User: The target is 2-deoxy-D-gluconate 3-dehydrogenase. All structures and changes in binding here are predictions, not measurements.

Target sequence: MVPRRRGKIINFCSLLTFQGGLTVPAYAAAKGALGQLTKALSNEWSSANVQVNGIVPGYIATDMNERLLADPVRLRQISERIPAGRWGAPRDFAGPAVFLASAASQYVCGELLVVDGGWMGR

Starting binder: SPDVRLNDASLNPAEAEIFAEALKGLSFDEKEARLEEMFDESEDLSMKEFIAMQAFLVKVHRMVMEELNQ

Co-folded model of the target and the binder:
Amino acid sequence: MVPRRRGKIINFCSLLTFQGGLTVPAYAAAKGALGQLTKALSNEWSSANVQVNGIVPGYIATDMNERLLADPVRLRQISERIPAGRWGAPRDFAGPAVFLASAASQYVCGELLVVDGGWMGR
Amino acid sequence: SPDVRLNDASLNPAEAEIFAEALKGLSFDEKEARLEEMFDESEDLSMKEFIAMQAFLVKVHRMVMEELNQ
């Protein structure tokens, strides 16, 4: 990317990029570090026409996550707390990722785009 | 197509290398199938959560490449 003076890097962060969470301090530290690295690499590479940005997903609905949780009360409690009223699906992130990967985002540098159905803004 | 990378960092580089090697050279369909196997084989909840995120990212990545390659 940098030698060619073009490229798009999109880091998938977490709500834990901004929030400490519970029971997962190492994961929260990693995601916090990824947020800072996004900004640092943007500072280093923006002049070389490489955009470095991140997406911060909220709660994601996948078959695997549903099997892991296996708790309909907790699933409902989380869904009710999301302002959009549902969990995110892969399609909810494809559009934001395409925007950050395209020519439409040439002046978006070091941004952490929150895609969480409104969760963090509560 | 422009050079595009979708990343998910891990604090454990050894685990990241294992996943990268396991998925190396696979199509999107093959990646999803392999991650389903790895999910079912794992007994560790933290590892299952990480695998679930990787499978999600494969689905997003496929959609992005389809859109950018039209």

Does F56Y+V64M in the binder help or hurt?

Reply: It is predicted to hurt. Tyr56 keeps the target's Ile60, Pro90 and Phe93 but loses Thr62, while Met64 meets the target's Ala97 and Val98 just as valine does. These mostly nonpolar sites may dislike the added hydroxyl or the longer chain, though either mutation could be responsible. The starting binder remains the template.

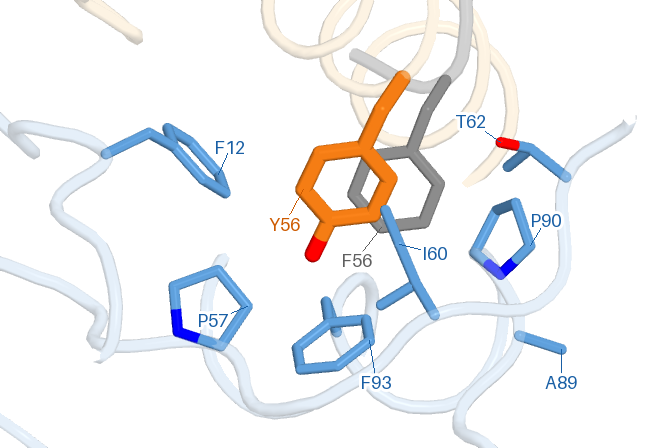
F56Y near the target's Ile60, Pro90 and Phe93, with the old side chain gray, the new one orange and target residues blue. The close-ups each come from a single predicted structure, whose polar contacts are dashed; a bond that most other predictions lack is treated as absent in the text.

User: Does L11V+E49D reduce affinity for the target?

Reply: No, predicted affinity stays about level. Val11, in a binder loop, trades the target's Ala26 and Ala30 for Tyr27. Asp49, in helix 3, only grazes the target's Asn65 and Leu68, where glutamate rests against Leu68. The template stays.

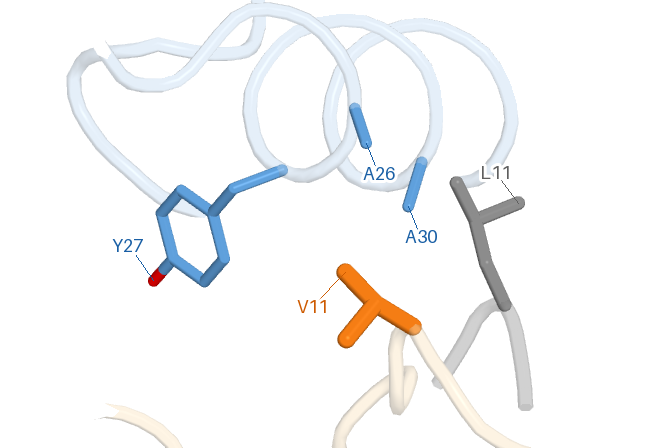
L11V beside the target's Ala26, Tyr27 and Ala30.

User: Does E67M compromise binding relative to the template?

Reply: No, it roughly matches it in the prediction. Met67, late in helix 3, keeps the target's Val98 and adds Ala94. However, the binder's Met63 and Val64 lose the target's Ala94 and Ala97 respectively, so gains and losses may cancel. It is not kept.

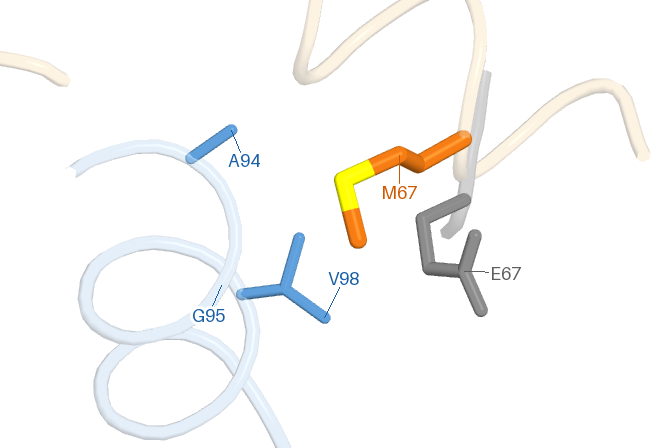
E67M with the target's Ala94 and Val98.

User: True or false: E49L+V60N makes the binder weaker.

Reply: True, it is predicted to be weaker, and the template stays. Leu49 adds the target's Val24 and Tyr27 to its Leu68 contact. Val60 nestles against the target's Pro90 and Phe93, whereas Asn60 hydrogen-bonds to their backbone. Those bonds may not repay putting a polar amide in a greasy site, though the pair hides each mutation's share.

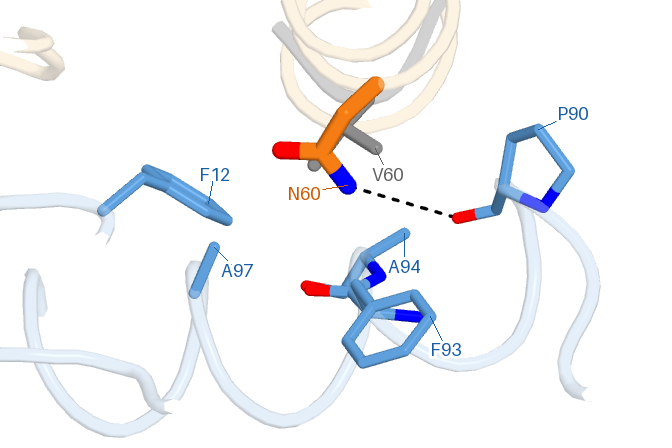
V60N among the target's Phe12, Pro90 and Phe93.

User: Good or bad for binding: E49L+M53F?

Reply: Good, by the prediction, and this becomes the template. Leu49 meets the target's Leu68 as glutamate does, but without a charge. Met53 touches only the target's Ile60, while Phe53 also reaches Phe12 and Pro57. The ring plausibly fills this hydrophobic patch better, although both mutations may contribute.

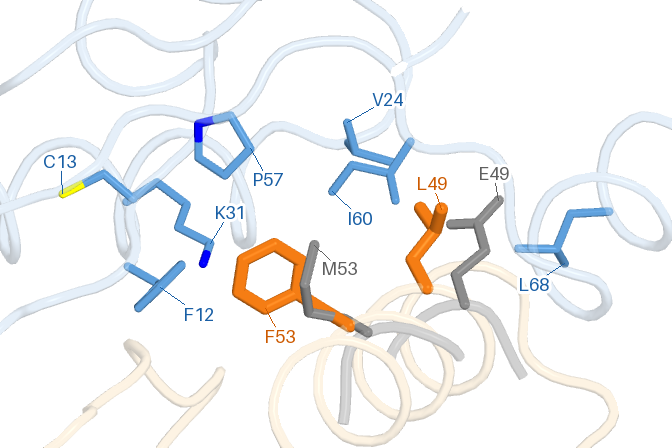
M53F and E49L with the target's Phe12, Pro57, Ile60 and Leu68.

User: Does A9V+L49M help or hurt?

Reply: Neither, as modelled. Val9, just past the binder's strand, keeps the target's Leu34 and adds Ala30. Met49 exchanges the target's Leu68 for Val24. Both positions stay hydrophobic, and the template is unchanged.

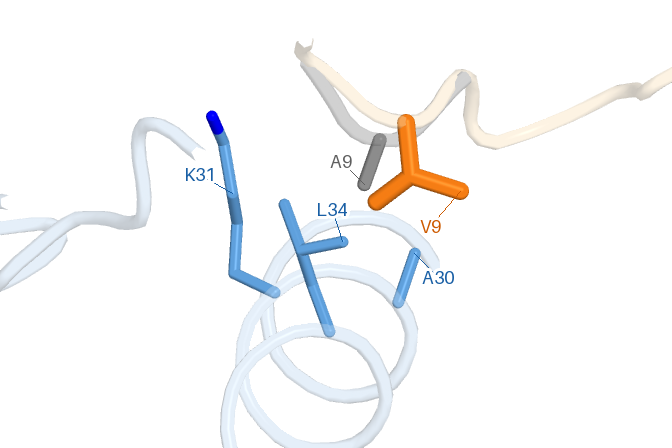
A9V near the target's Ala30 and Leu34.

User: Does V64H+E67K reduce affinity?

Reply: Yes, predicted affinity falls sharply, so both are dropped. In the template, Val64 covers the target's Ala97 and Val98, and Glu67 leans on Val98. Neither replacement holds a steady contact, and the binder adopts a different pose. A polar ring and a positive charge may suit this nonpolar helix face poorly.

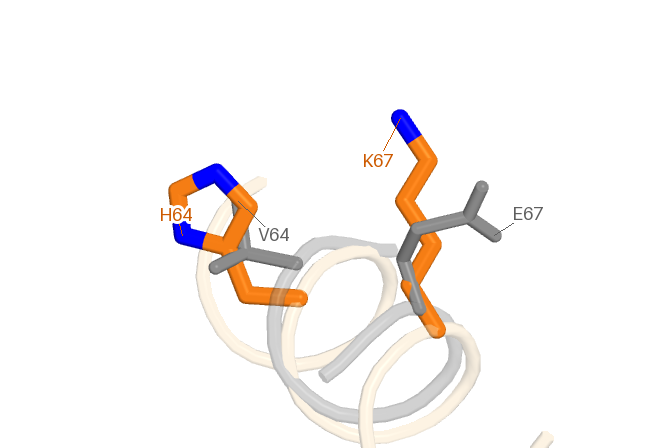
V64H and E67K, with the old binder laid onto the new pose and no target residue near enough to draw.

User: Does E36D+M63A compromise binding?

Reply: No, predicted binding is about equal. Asp36, in helix 2, preserves the contact with the target's Met64 and the salt bridge to Arg67, without glutamate's close approach to the target's like-charged Asp63. The binder's Ala63 keeps the target's Arg91 but gives up Pro90 and Ala94. Relief at one site might offset loss at the other. The template stays.

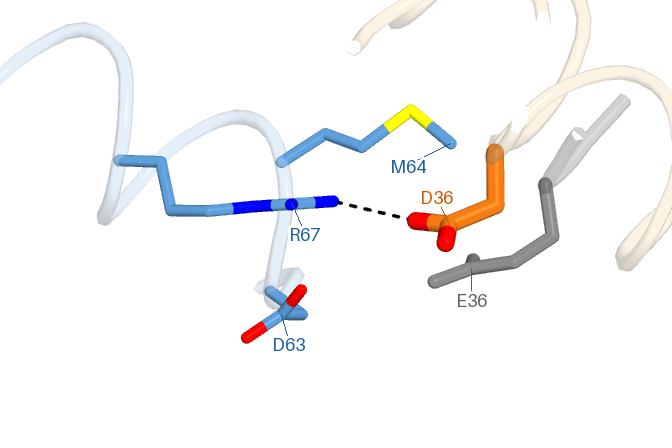
E36D beside the target's Asp63, Met64 and Arg67.

User: True or false: P2T+A52V weakens the binder.

Reply: False; its computed binding barely shifts. Thr2 touches the target's Arg6 as proline does. Val52, in helix 3, extends alanine's contact with the target's Met64 to Asn65 and Leu68, but the binder's Phe39 and Asp40 lose hold of the target's Arg67. Neither mutation is kept.

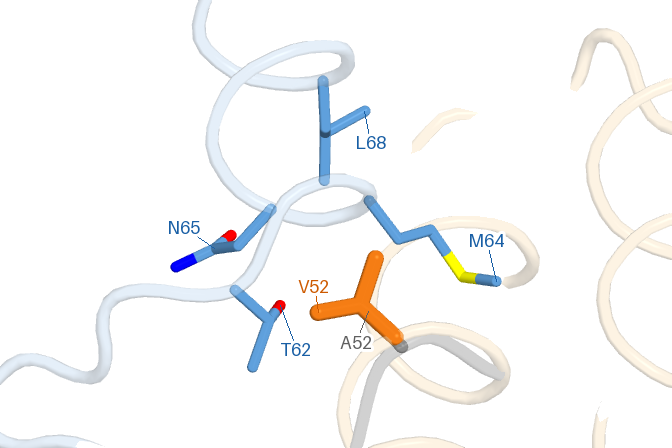
A52V with the target's Met64, Asn65 and Leu68.

User: Good or bad for binding: V60L?

Reply: Bad, according to the prediction, so valine stays. Leu60 retains the target's Phe93 and picks up Phe12 and Ala94, but loses Pro90. With the asparagine design also faring worse, this site seems to need valine's compact shape as well as its hydrophobicity.

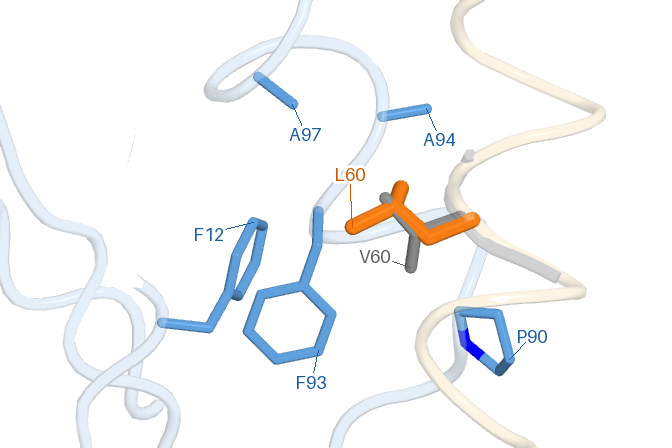
V60L among the target's Phe12, Pro90, Phe93 and Ala94.

User: Does N7I help or hurt?

Reply: It helps in the prediction and becomes the template. Position 7 lies in the binder strand that pairs with a target strand, and its backbone bonds to the target's Ile10 and Phe12 persist. The side chain gives up a hydrogen bond to the target's Asn11 and lies against Ile9 instead. The binder's Ala9 also gains a backbone bond to the target's Phe12, although Asp8 loses its salt bridge to the target's Lys31. Isoleucine's preference for strands and its hydrophobic contact probably both matter.

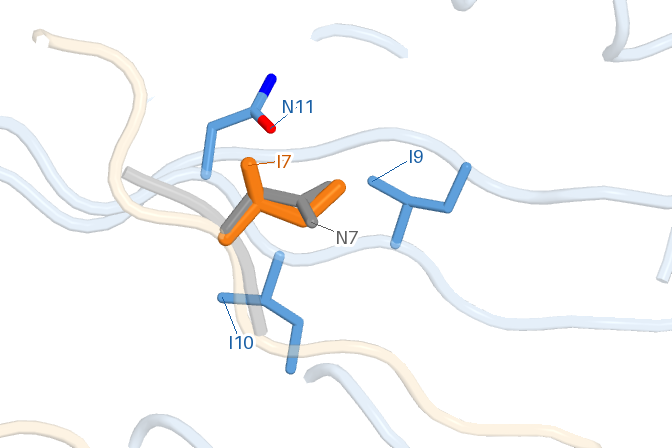
N7I alongside the target's Ile9, Ile10 and Asn11.

User: Does D8N+L49E reduce affinity?

Reply: Yes, it lowers predicted affinity, and the template stays. Asp8 only brushes the target's Phe12 and Ser14, while Asn8 hydrogen-bonds to the target's Lys31. However, the binder's Ala9 loses its backbone bond to the target's Phe12. Glu49 still meets the target's Leu68 but returns a charge to that nonpolar contact. Either change could explain the decline.

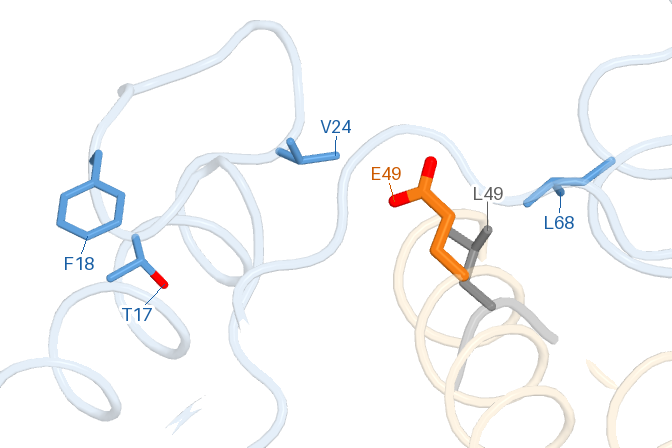
L49E near the target's Phe18, Val24 and Leu68.

User: Does R5D+L57E compromise binding?

Reply: Yes, severely in the model, so both are discarded. Arg5 forms backbone bonds with the target's Lys8 and Ile10, whereas Asp5 hardly reaches Lys8. Glu57 puts a charge against the target's Phe12 in place of leucine. The pose shifts, and the binder's Asp3 and Ile7 lose backbone bonds too. Aspartate is a poor strand former and charge is costly beside a nonpolar ring, so both are suspects.

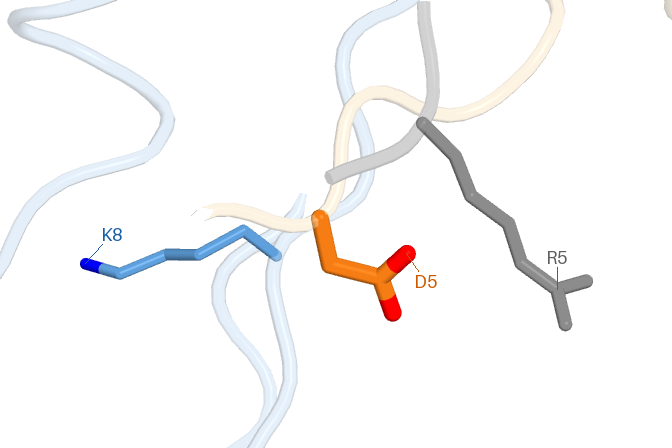
R5D near the target's Lys8, with the old binder laid onto the new pose.

User: True or false: I7S makes the binder weaker.

Reply: True, it is expected to bind more weakly, so isoleucine stays. Ser7 keeps the backbone bonds to the target's Ile10 and Phe12 but loses Ile9. Both polar residues at this position, asparagine and serine, trail isoleucine, suggesting that a hydrophobic side chain adds something beyond strand pairing.

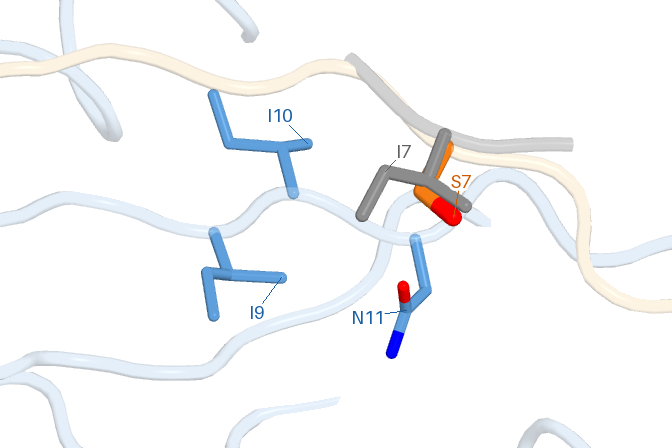
I7S alongside the target's Ile9, Ile10 and Asn11.

User: Good or bad for binding: D8A+A9T?

Reply: Bad, as computed, and neither is kept. Ala8 skims the target's Phe12 and no longer approaches Ser14. Thr9 keeps alanine's contacts with the target's Asn11 and Phe12, adding Leu34 and a backbone bond to Ser14. The contacts do not readily explain the decline.

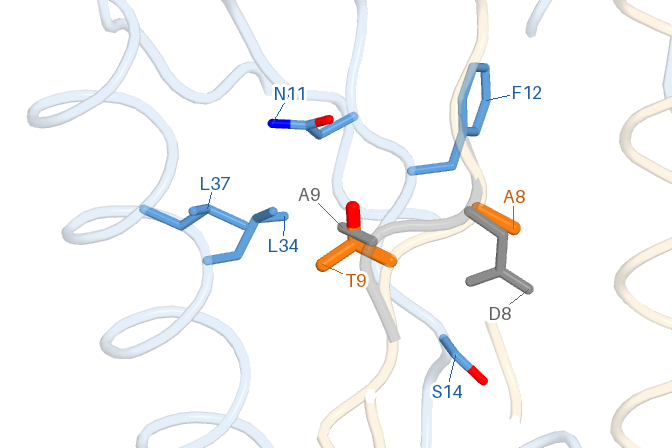
A9T and D8A with the target's Asn11, Phe12, Ser14 and Leu34.

User: Does D3H+F53R help or hurt?

Reply: It is predicted to hurt greatly, so the template stays. His3 keeps the backbone bond to the target's Lys8 but loses Met1. Phe53 rests against the target's Phe12, Ser14 and Pro57. Arg53 loses Pro57 and, despite hydrogen bonds to the target's backbone at Phe12 and Cys13, brings its positive charge near the target's Lys31. Repulsion and the missing ring are plausible causes, though His3 may contribute.

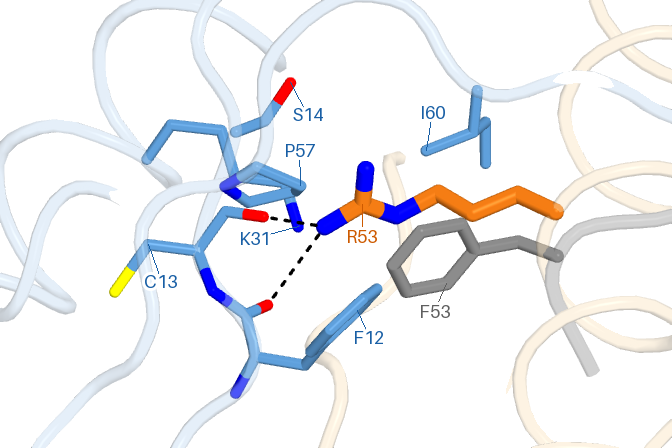
F53R among the target's Phe12, Cys13, Lys31 and Pro57.

User: Does D40E+F50K reduce affinity?

Reply: No, it raises predicted affinity and becomes the template. Glu40, in helix 2, maintains aspartate's salt bridge to the target's Arg67. Neither Phe50 nor Lys50 touches the target steadily. Elsewhere, the binder's Leu6, Ser10 and Phe53 gain the target's Ile10, Ser14 and Thr17, respectively. Glutamate's reach or the removal of an unused greasy ring might help, but the mutated residues' contacts do not settle why.

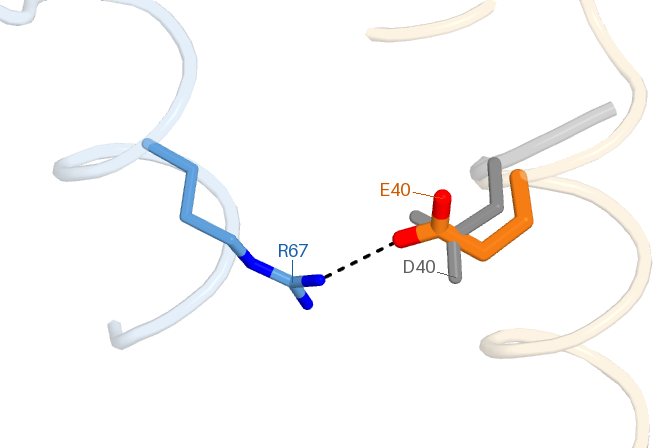
D40E facing the target's Arg67.

User: Which design is best overall?

Reply: This last one, carrying N7I+D40E+E49L+F50K+M53F. It has a confidently modelled interface and is predicted to bind far better than the starting binder.

Final sequence: SPDVRLIDASLNPAEAEIFAEALKGLSFDEKEARLEEMFEESEDLSMKLKIAFQAFLVKVHRMVMEELNQ

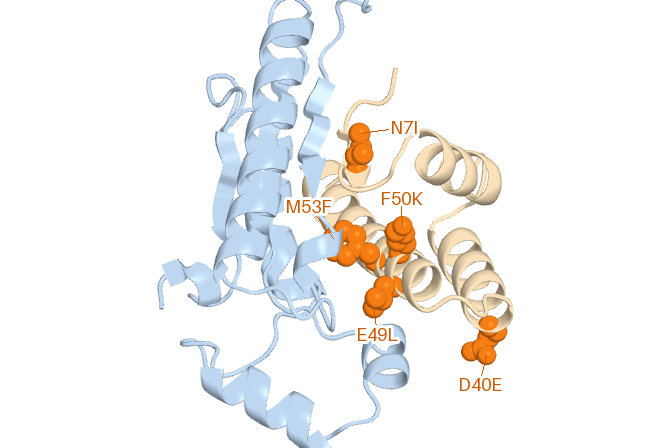
The whole final complex, with the target pale blue, the binder pale orange and the side chains that differ from the start as orange spheres.

User: What does this target want from a binder?

Reply: The predictions favor a binder strand, around positions 3 to 9, paired by backbone bonds with the target's Lys8, Ile10 and Phe12. A hydrophobic strand former at binder position 7, facing the target's Ile9, is the clearest single gain.

They also favor a largely nonpolar face on helix 3. The binder's Phe53, Phe56 and Leu57 gather around the target's Phe12, compact Val60 fits against Pro90 and Phe93, Val64 covers Ala97 and Val98, and Leu49 meets Leu68. On helix 2, acidic side chains at 36 and 40 pair with the target's Arg67, while position 50, without a steady contact, can be lysine.

They argue against small polar residues at binder position 7 and leucine at 60. With less certainty, since these come from paired mutations, they discourage aspartate at 5, charges at 53 or 57, and polar side chains at 60 or 64.